# Side-chain changes in a nanobody directed at an Oxalobacteraceae restriction endonuclease

The surface covered by the nanobody (VHH) lay mainly in the N-terminal part of the target, a restriction endonuclease from Oxalobacteraceae. It comprised a helix bearing charged side chains, the following loop of mixed polar and hydrophobic character, and helical glutamines beyond it.

Target sequence: MSLKKLRQLRRQAFEKQNHLCYYCKLPMWEQDQQQFARGQGVPARLVKYGRCTAEHLVARKDGGRDLPENIVAACLWCNASRHRGRQHCAPDPTAYKTRVSQLVGQGIWHPVIASKLARALT

Starting nanobody: QVQLVESGGGLVQAGDSLRLSCAASGRTSSVSRMGWFRQAPGKERERVAKISVSSGSTDYADSVKGRFTISRDNAKRTLYLQMNTLKPEDTAVYYCAAFTRSMRSYWGQGTQVTVSS

The two are predicted to dock like this:
């Protein structure tokens, strides 16, 4: 499948999801990061973590295909965090969504990383 | 370039009504749909209601059907949420959102609604 098709699947998911991340349910941006940073009060250095990405629920290396049922829109932070570390063992997407929801509810998912980066610069 | 400003939040008692307003300014001609979302302490942001700009078609979360009404005044470029029979579970920051045909979204800063028993 072409990169055009993957971008189309991502955009379809993004619209269905009301521009909210599949996992953390925070707003995402696709085109205008400066507008997003101003509108959400996000420092420019951190705005990239809200970028809309195509997330494979089953990773491509694990046999996941570029199909509508396997592609959701996830922010860069959630997508990268799910696949960080051990290369052959991304967390199950349902378990990961549950864990991210819990951490967001405790206030320690996105703000923890953003807060650490902001404090490091002060 | 769309700015959204919510107002009308506050502290009310269970059973009360409250009306939220969202004033839209800027380049609003491309806005195709608008909605209200909310985020309670310790919870994810969720859709409450949405409305199509062209058709006026509405959609509501199950938890608010029959109690909340979304509406829009085209002349004033203002989105409303009428909230009746409020419950403590409705306590949240309420956000206005606007979505364009070009897949951009704009979000307000939010207005606090607190419903005490």
């Amino acid at each position: 499948m072409s990169l055009k098709k993957l971008r189309q699947l991502r955009r379809q998911a993004f619209e269905k999801q009301n521009h909210l991340c599949y996992y953390c349910k925070l707003p995402m941006w696709e085109q205008d990061q400066q507008q997003f940073a101003r509108g959400q009060g996000v420092p420019a250095r951190l705005v990239k973590y809200g970028r809309c990405t195509a997330e494979h629920l089953v990773a491509r290396k694990d046999g996941g295909r570029d199909l509508p049922e396997n592609i959701v829109a996830a922010c860069l932070w959630c997508n990268a965090s799910r696949h960080r570390g051990r290369q052959h063992c991304a967390p199950d997407p349902t378990a990961y969504k549950t864990r991210v929801s819990q951490l967001v509810g405790q206030g320690i998912w996105h703000p923890v990383i953003a807060s650490k980066l902001a404090r490091a610069l002060t | 370039q769309v700015q959204l400003v919510e107002s009308g939040g506050g502290l009310v008692q269970a059973g009360d009504s409250l009306r939220l307003s969202c004033a839209a300014s800027g380049r609003t001609s491309s806005v195709s749909r608008m909605g209200w979302f909310r985020q309670a302490p310790g919870k994810e942001r969720e859709r409450v209601a949405k409305i199509s700009v062209s058709s006026g078609s509405t959609d509501y979360a199950d938890s608010v059907k029959g109690r909340f009404t979304i509406s829009r005044d085209n002349a004033k470029r203002t989105l409303y949420l009428q909230m009746n029979t409020l419950k403590p579970e409705d306590t949240a920051v309420y956000y206005c959102a606007a979505f364009t045909r070009s897949m951009r979204s704009y979000w307000g800063q939010g207005t606090q609604v607190t419903v005490s028993s």

All structures and binding effects were computed from modelled interfaces, not measured. Numbering is sequential along each chain rather than by an antibody scheme, and residues belong to the nanobody unless assigned to the target.

In the starting design, the first lead, R33 of CDR1 formed a salt bridge with target E15 and hydrogen-bonded to its backbone and to target N18. CDR3 contributed F99, M103, S105 and Y106. Framework residues F37, R45 and W107 gathered around target L20, while E44 paired with target K25.

## 1. S102K and S105A

In CDR3, S102 grazed target Q31, while S105 lay against target H19 and hydrogen-bonded to it. Model output for S102K with S105A showed greatly impaired binding. No reliable pose emerged. Alanine lacks serine's hydroxyl, a possible cause that could not be separated from the added lysine.

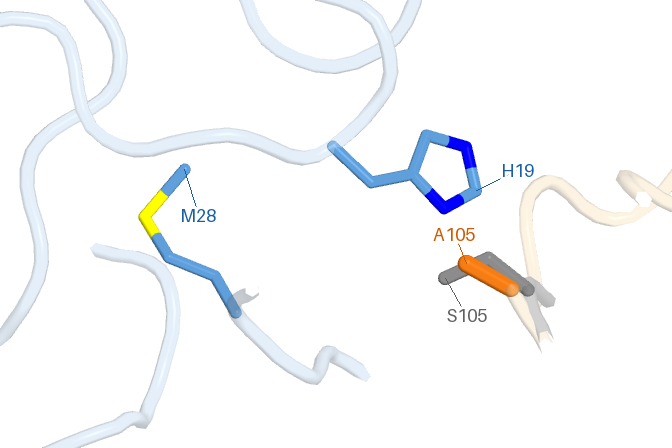
S105A is overlaid on the earlier pose near target H19 and M28, with the old side chain gray, the new one orange and target residues blue. In every panel, a dashed line is a polar contact in that particular model; only those that persist from model to model count as bonds in the text.

## 2. R33L and S105T

R33 engaged target E15 and N18, and S105 engaged target H19. Our calculations indicated that R33L with S105T strongly disfavored complex formation. The complex could not be modelled confidently. Threonine retains a hydroxyl, but leucine cannot reproduce arginine's polar bonds, which may have mattered.

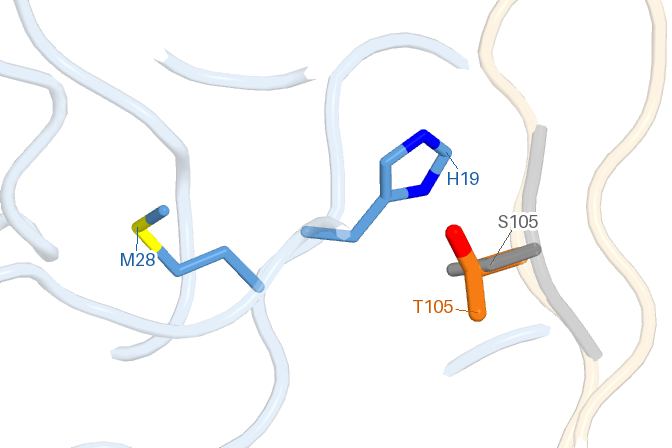
S105T is overlaid on the earlier pose beside target H19 and M28.

## 3. K50Y and R104D

K50 of CDR2 lightly contacted target N18, and R104 of CDR3 skirted target H19, Q31 and D32. Introducing K50Y and R104D was predicted to lower binding sharply. Y50 nevertheless packed against target N18 and hydrogen-bonded to it, while D104 only brushed target H19. Placing a negative charge near target D32 may have outweighed the new contact.

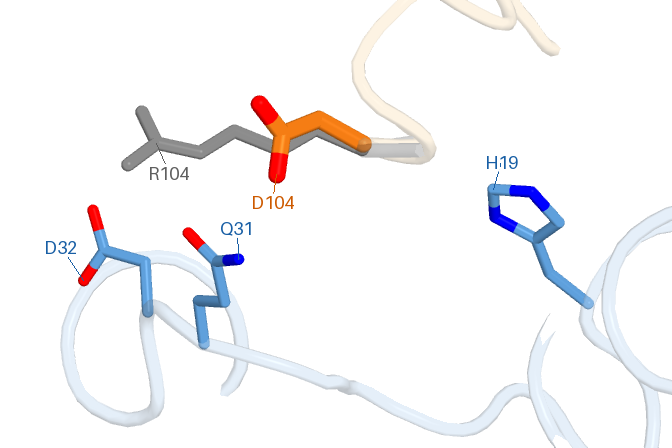
R104D is shown with target H19, Q31 and D32.

## 4. F99W and S102I

F99 rested on target N18 and H19, whereas S102 scarcely reached target Q31. The prediction for this variant was much poorer binding. Its placement was uncertain, although the larger indole might have crowded the target loop.

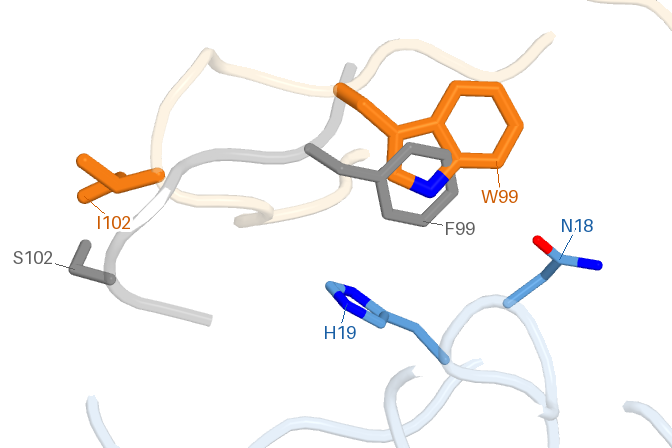
F99W and S102I appear with target N18 and H19.

## 5. F99L and M103F

F99 covered target N18 and H19, and M103 lay along the target helix at R11, F14 and E15. Computed binding placed F99L with M103F far below the current lead. No dependable geometry was obtained. Losing a flat ring at 99 or a flexible chain at 103 could have spoiled the fit.

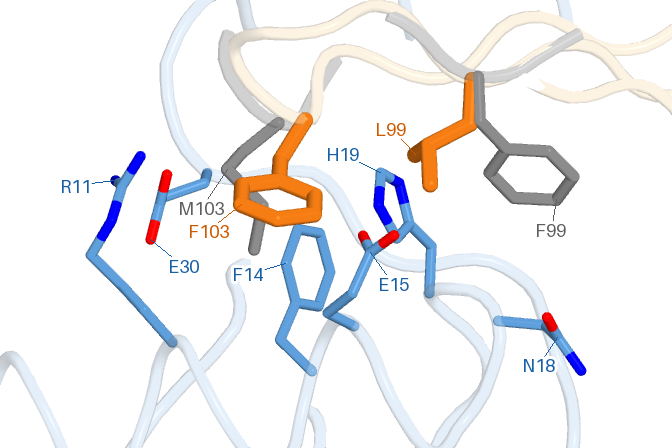
F99L and M103F are overlaid on the earlier pose near target R11, F14, E15, N18 and H19.

## 6. F99Q and S105F

F99 and S105 both leaned on target H19. The variant carrying F99Q and S105F was expected to bind far less tightly than the current lead. Its contacts were unresolved, but exchanging the aromatic and polar roles plausibly disturbed packing around that histidine.

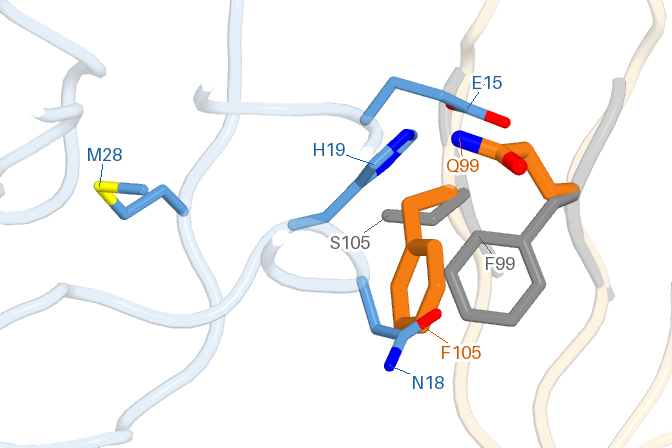
F99Q and S105F are superposed on the earlier pose with target N18, H19 and M28.

## 7. R33Y and F99Y

R33 and F99 converged on target N18, with R33 also pairing with target E15. Model output for the double tyrosine variant showed severely impaired binding. No trustworthy pose was found. F99Y adds only a hydroxyl, whereas R33Y removes a charge, yet either could have been responsible.

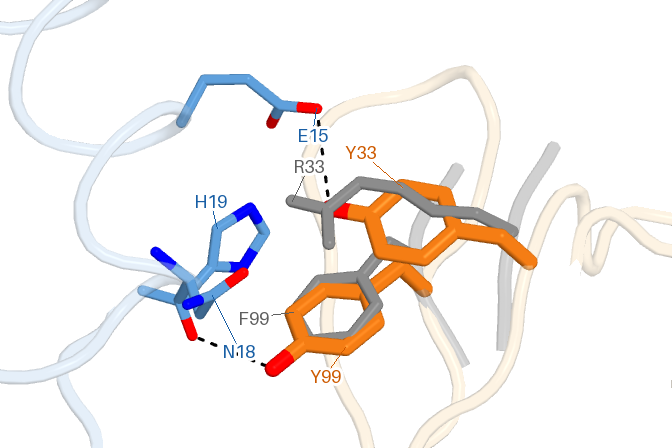
R33Y and F99Y are shown with target E15, N18 and H19.

## 8. M103H and S105T

M103 contacted target R11, F14 and E15, and S105 bonded to target H19. Our calculations indicated that M103H with S105T heavily disfavored association. The binding mode remained unclear. Threonine's extra methyl group or histidine's rigid, polar ring may have fitted poorly.

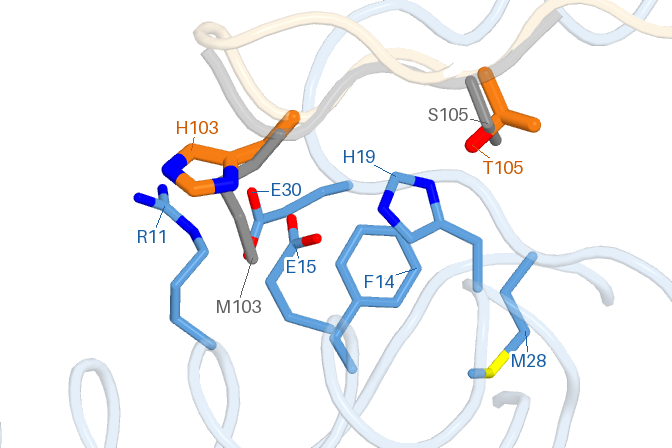
M103H and S105T appear with target R11, F14, E15 and H19.

## 9. S105N and Y106R

S105 met target H19, and neighboring Y106 rested against target Q35. Introducing S105N and Y106R was predicted to reduce binding substantially. New contacts could not be assigned. Asparagine would shift the hydrogen-bonding group and arginine would remove the aromatic face, both possible liabilities.

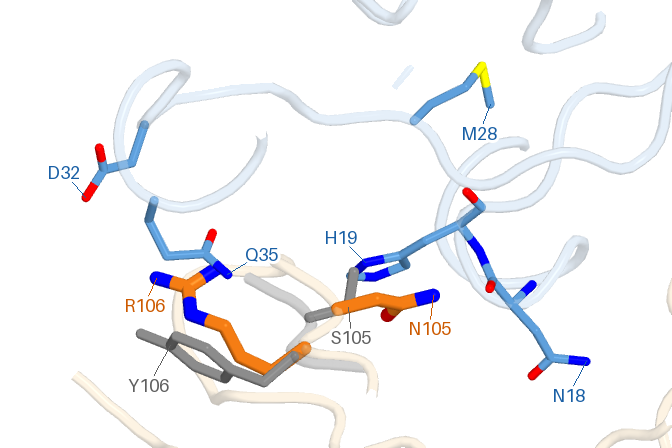
S105N and Y106R are overlaid on the earlier pose near target H19, D32 and Q35.

## 10. M103V and S105G

M103 spanned target R11, F14 and E15, while S105 adjoined target H19. Modelling placed M103V with S105G far beneath the current lead. No convincing arrangement resulted, perhaps because the shortened residues offered too little contact surface.

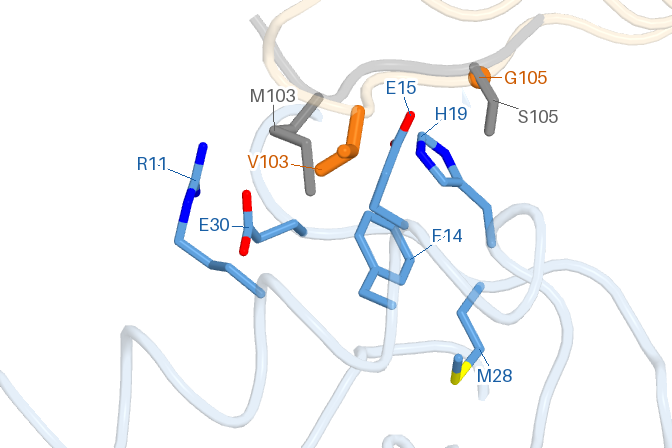
M103V and S105G are shown with target R11, F14, E15 and H19.

## 11. R104Q and S105H

R104 made marginal contact with target H19, Q31 and D32, and S105 hydrogen-bonded to the same histidine. Taken together, R104Q and S105H were expected to give much weaker binding than the current lead. The pose was indeterminate. Added bulk at 105 or lost charge at 104 might have contributed.

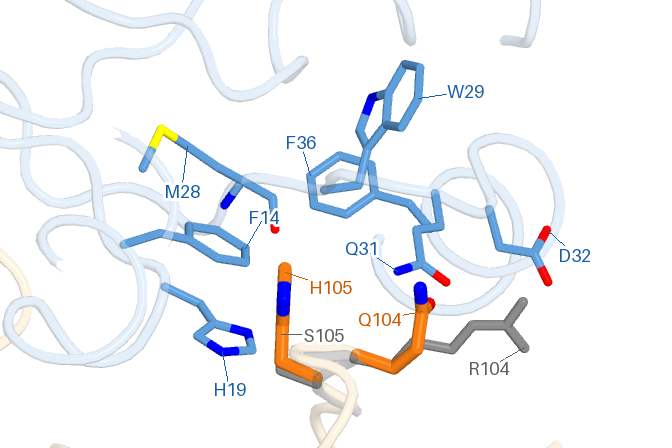
R104Q and S105H are superposed on the earlier pose near target H19, M28, Q31 and D32.

## 12. R33Q and M103K

Both original residues touched target E15, R33 through polar bonds and M103 through packing. Model output for R33Q with M103K showed impaired binding, though less severely than for the preceding variants. Q33 made no persistent contact, while K103 packed against target E15 and formed a salt bridge with it. The relocated ion pair apparently did not fully replace the original interactions.

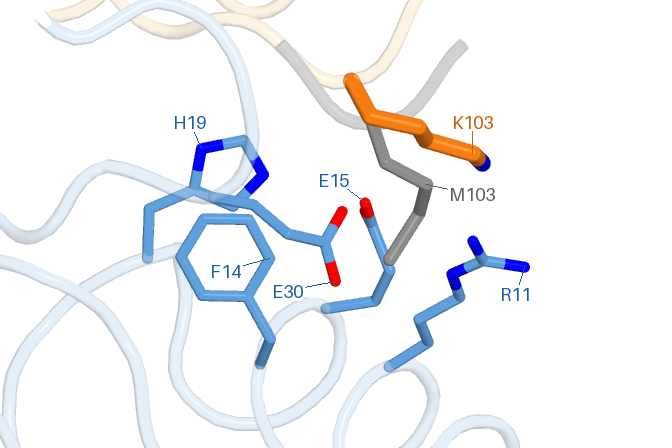
M103K appears with target R11, F14, E15 and E30.

## 13. S105G and Y106Q

S105 and Y106 sat against target H19 and Q35, respectively. Our calculations indicated that S105G with Y106Q strongly disfavored complex formation. No reliable structure was available, but removing a hydroxyl and a ring together could have loosened this end of CDR3.

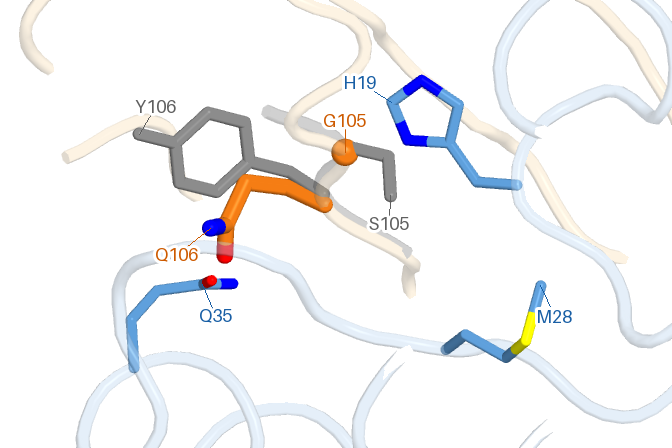
S105G and Y106Q are overlaid on the earlier pose with target H19, M28 and Q35.

## 14. R33E and K50S

R33 bonded to target E15 and N18, and K50 just reached the latter. Introducing R33E and K50S was predicted to lower binding greatly. The nanobody could not be positioned with confidence. Repulsion between E33 and target E15 was a plausible contributor.

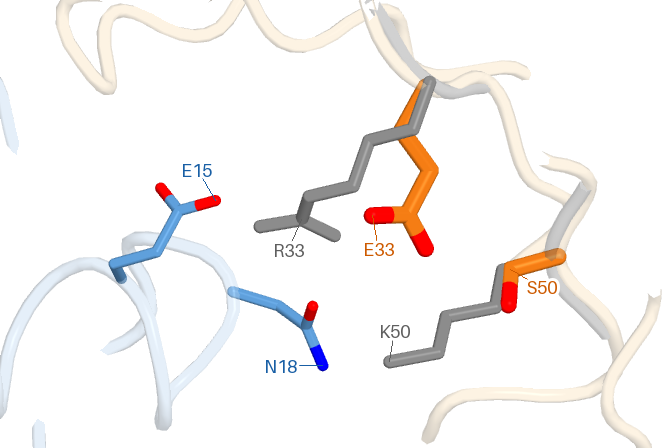
R33E and K50S are superposed on the earlier pose beside target E15 and N18.

## 15. F99L and Y106L

The F99 ring lay on target N18 and H19, and the Y106 ring on target Q35. For the double leucine variant, the prediction was far worse binding. Its interface was undefined, but the result suggested that hydrophobicity alone could not replace at least one of these rings.

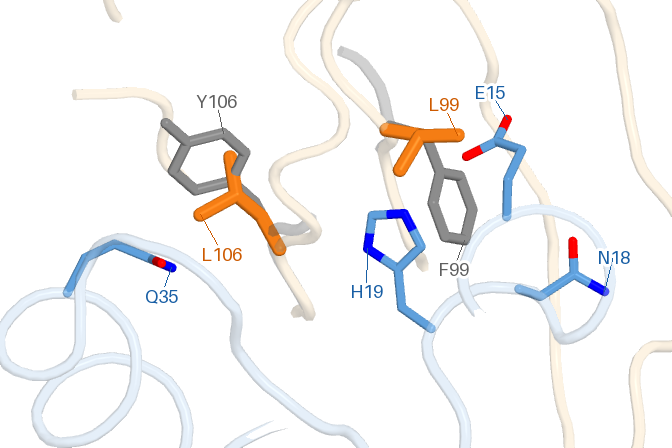
F99L and Y106L are overlaid on the earlier pose near target N18, H19 and Q35.

## 16. S102Q and M103R

S102 only skimmed target Q31, and M103 packed against target R11, F14 and E15. Computed binding placed S102Q with M103R above the current lead, until then the starting design, and both changes were carried forward.

Q102 made a backbone hydrogen bond with target Q31. R103 lay against target R11, E15 and E30 and formed a salt bridge with the last. These polar gains probably outweighed the nearby like charge of target R11, although neither change was tested alone.

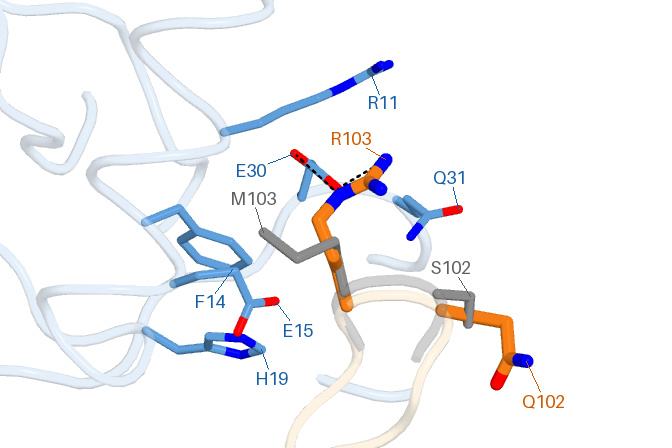
S102Q and M103R are shown with target R11, E15, E30 and Q31.

## 17. Q102I and Y106Q

Q102 had its backbone hydrogen bond with target Q31, and Y106 covered target Q35. The variant carrying Q102I and Y106Q was expected to bind much less tightly than the current lead and was not retained.

I102 had no stable contact, and Q106 merely grazed target Q35, G39 and Q40. Also lost were the R33 hydrogen bond to target N18, R103 packing against target E30, and a backbone hydrogen bond between S105 and target Q35. Such dispersed losses suggested a broader shift of the interface.

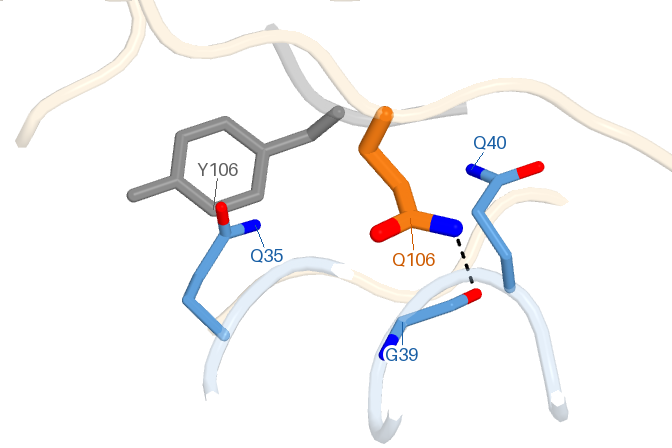
Y106Q appears with target Q35, G39 and Q40.

## 18. R103Y and R104L

In the current lead, R103 paired with target E30 while lying close to target R11, and R104 formed a salt bridge with target D32. Model output for R103Y with R104L showed improved binding, and both changes were kept.

Y103 packed against target R11 and E15, and L104 lightly touched target H19, Q31, D32 and Q35. Elsewhere, K50 gained a hydrogen bond to target N18. That bond, tyrosine packing and relief of repulsion from target R11 may together have more than offset the lost salt bridges.

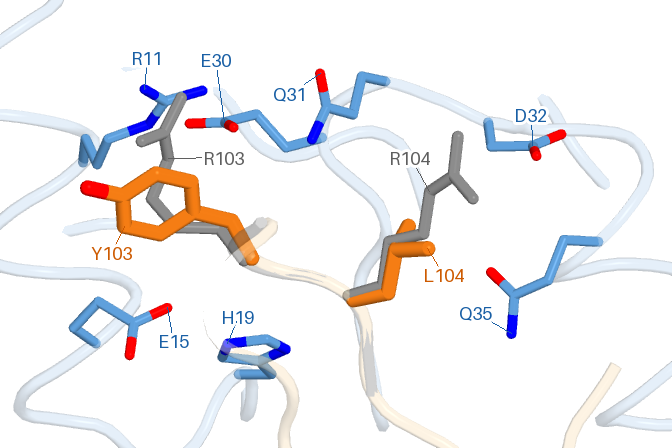
R103Y and R104L are shown with target R11, E15, E30 and D32.

## Final design and interface preferences

Variant 18 was predicted to be the best binder overall, with a moderately confident interface. It differed from the start by S102Q, M103Y and R104L.

Final sequence: QVQLVESGGGLVQAGDSLRLSCAASGRTSSVSRMGWFRQAPGKERERVAKISVSSGSTDYADSVKGRFTISRDNAKRTLYLQMNTLKPEDTAVYYCAAFTRQYLSYWGQGTQVTVSS

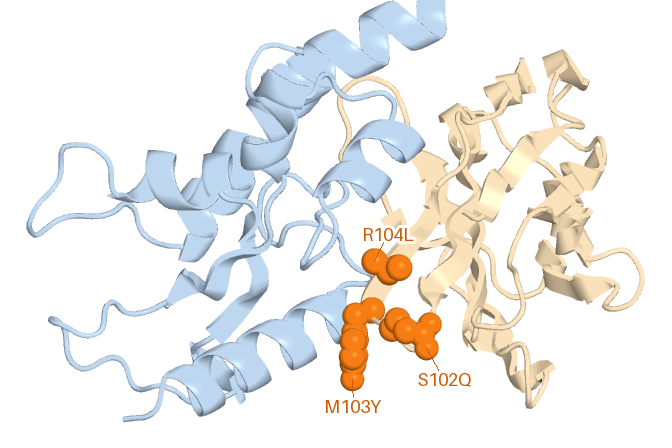
The whole final complex is shown with the target pale blue, the nanobody pale orange and side chains differing from the start as orange spheres.

The predictions favored preserving the residues around target E15, N18 and H19: a positive hydrogen-bond donor in R33, a phenyl ring in F99 and a small hydroxyl side chain in S105. They also favored keeping aromatic Y106 against target Q35 and K50 beside target N18. Every variant altering these positions fared worse, even with conservative replacements, although paired changes left individual contributions uncertain. Framework packing against target L20 and P27, and the E44 salt bridge with target K25, persisted but were never varied.

Predicted gains came only from positions 102 to 104, where the preferred combination was glutamine near target Q31, tyrosine against target R11 and E15, and leucine at the periphery. Context likely mattered, since phenylalanine at 103 did poorly alongside F99L, and salt bridges alone were an unreliable guide. The predictions argued against acidic residues at 33 or 104, isoleucine or lysine at 102, and resizing the side chains that pack against target H19.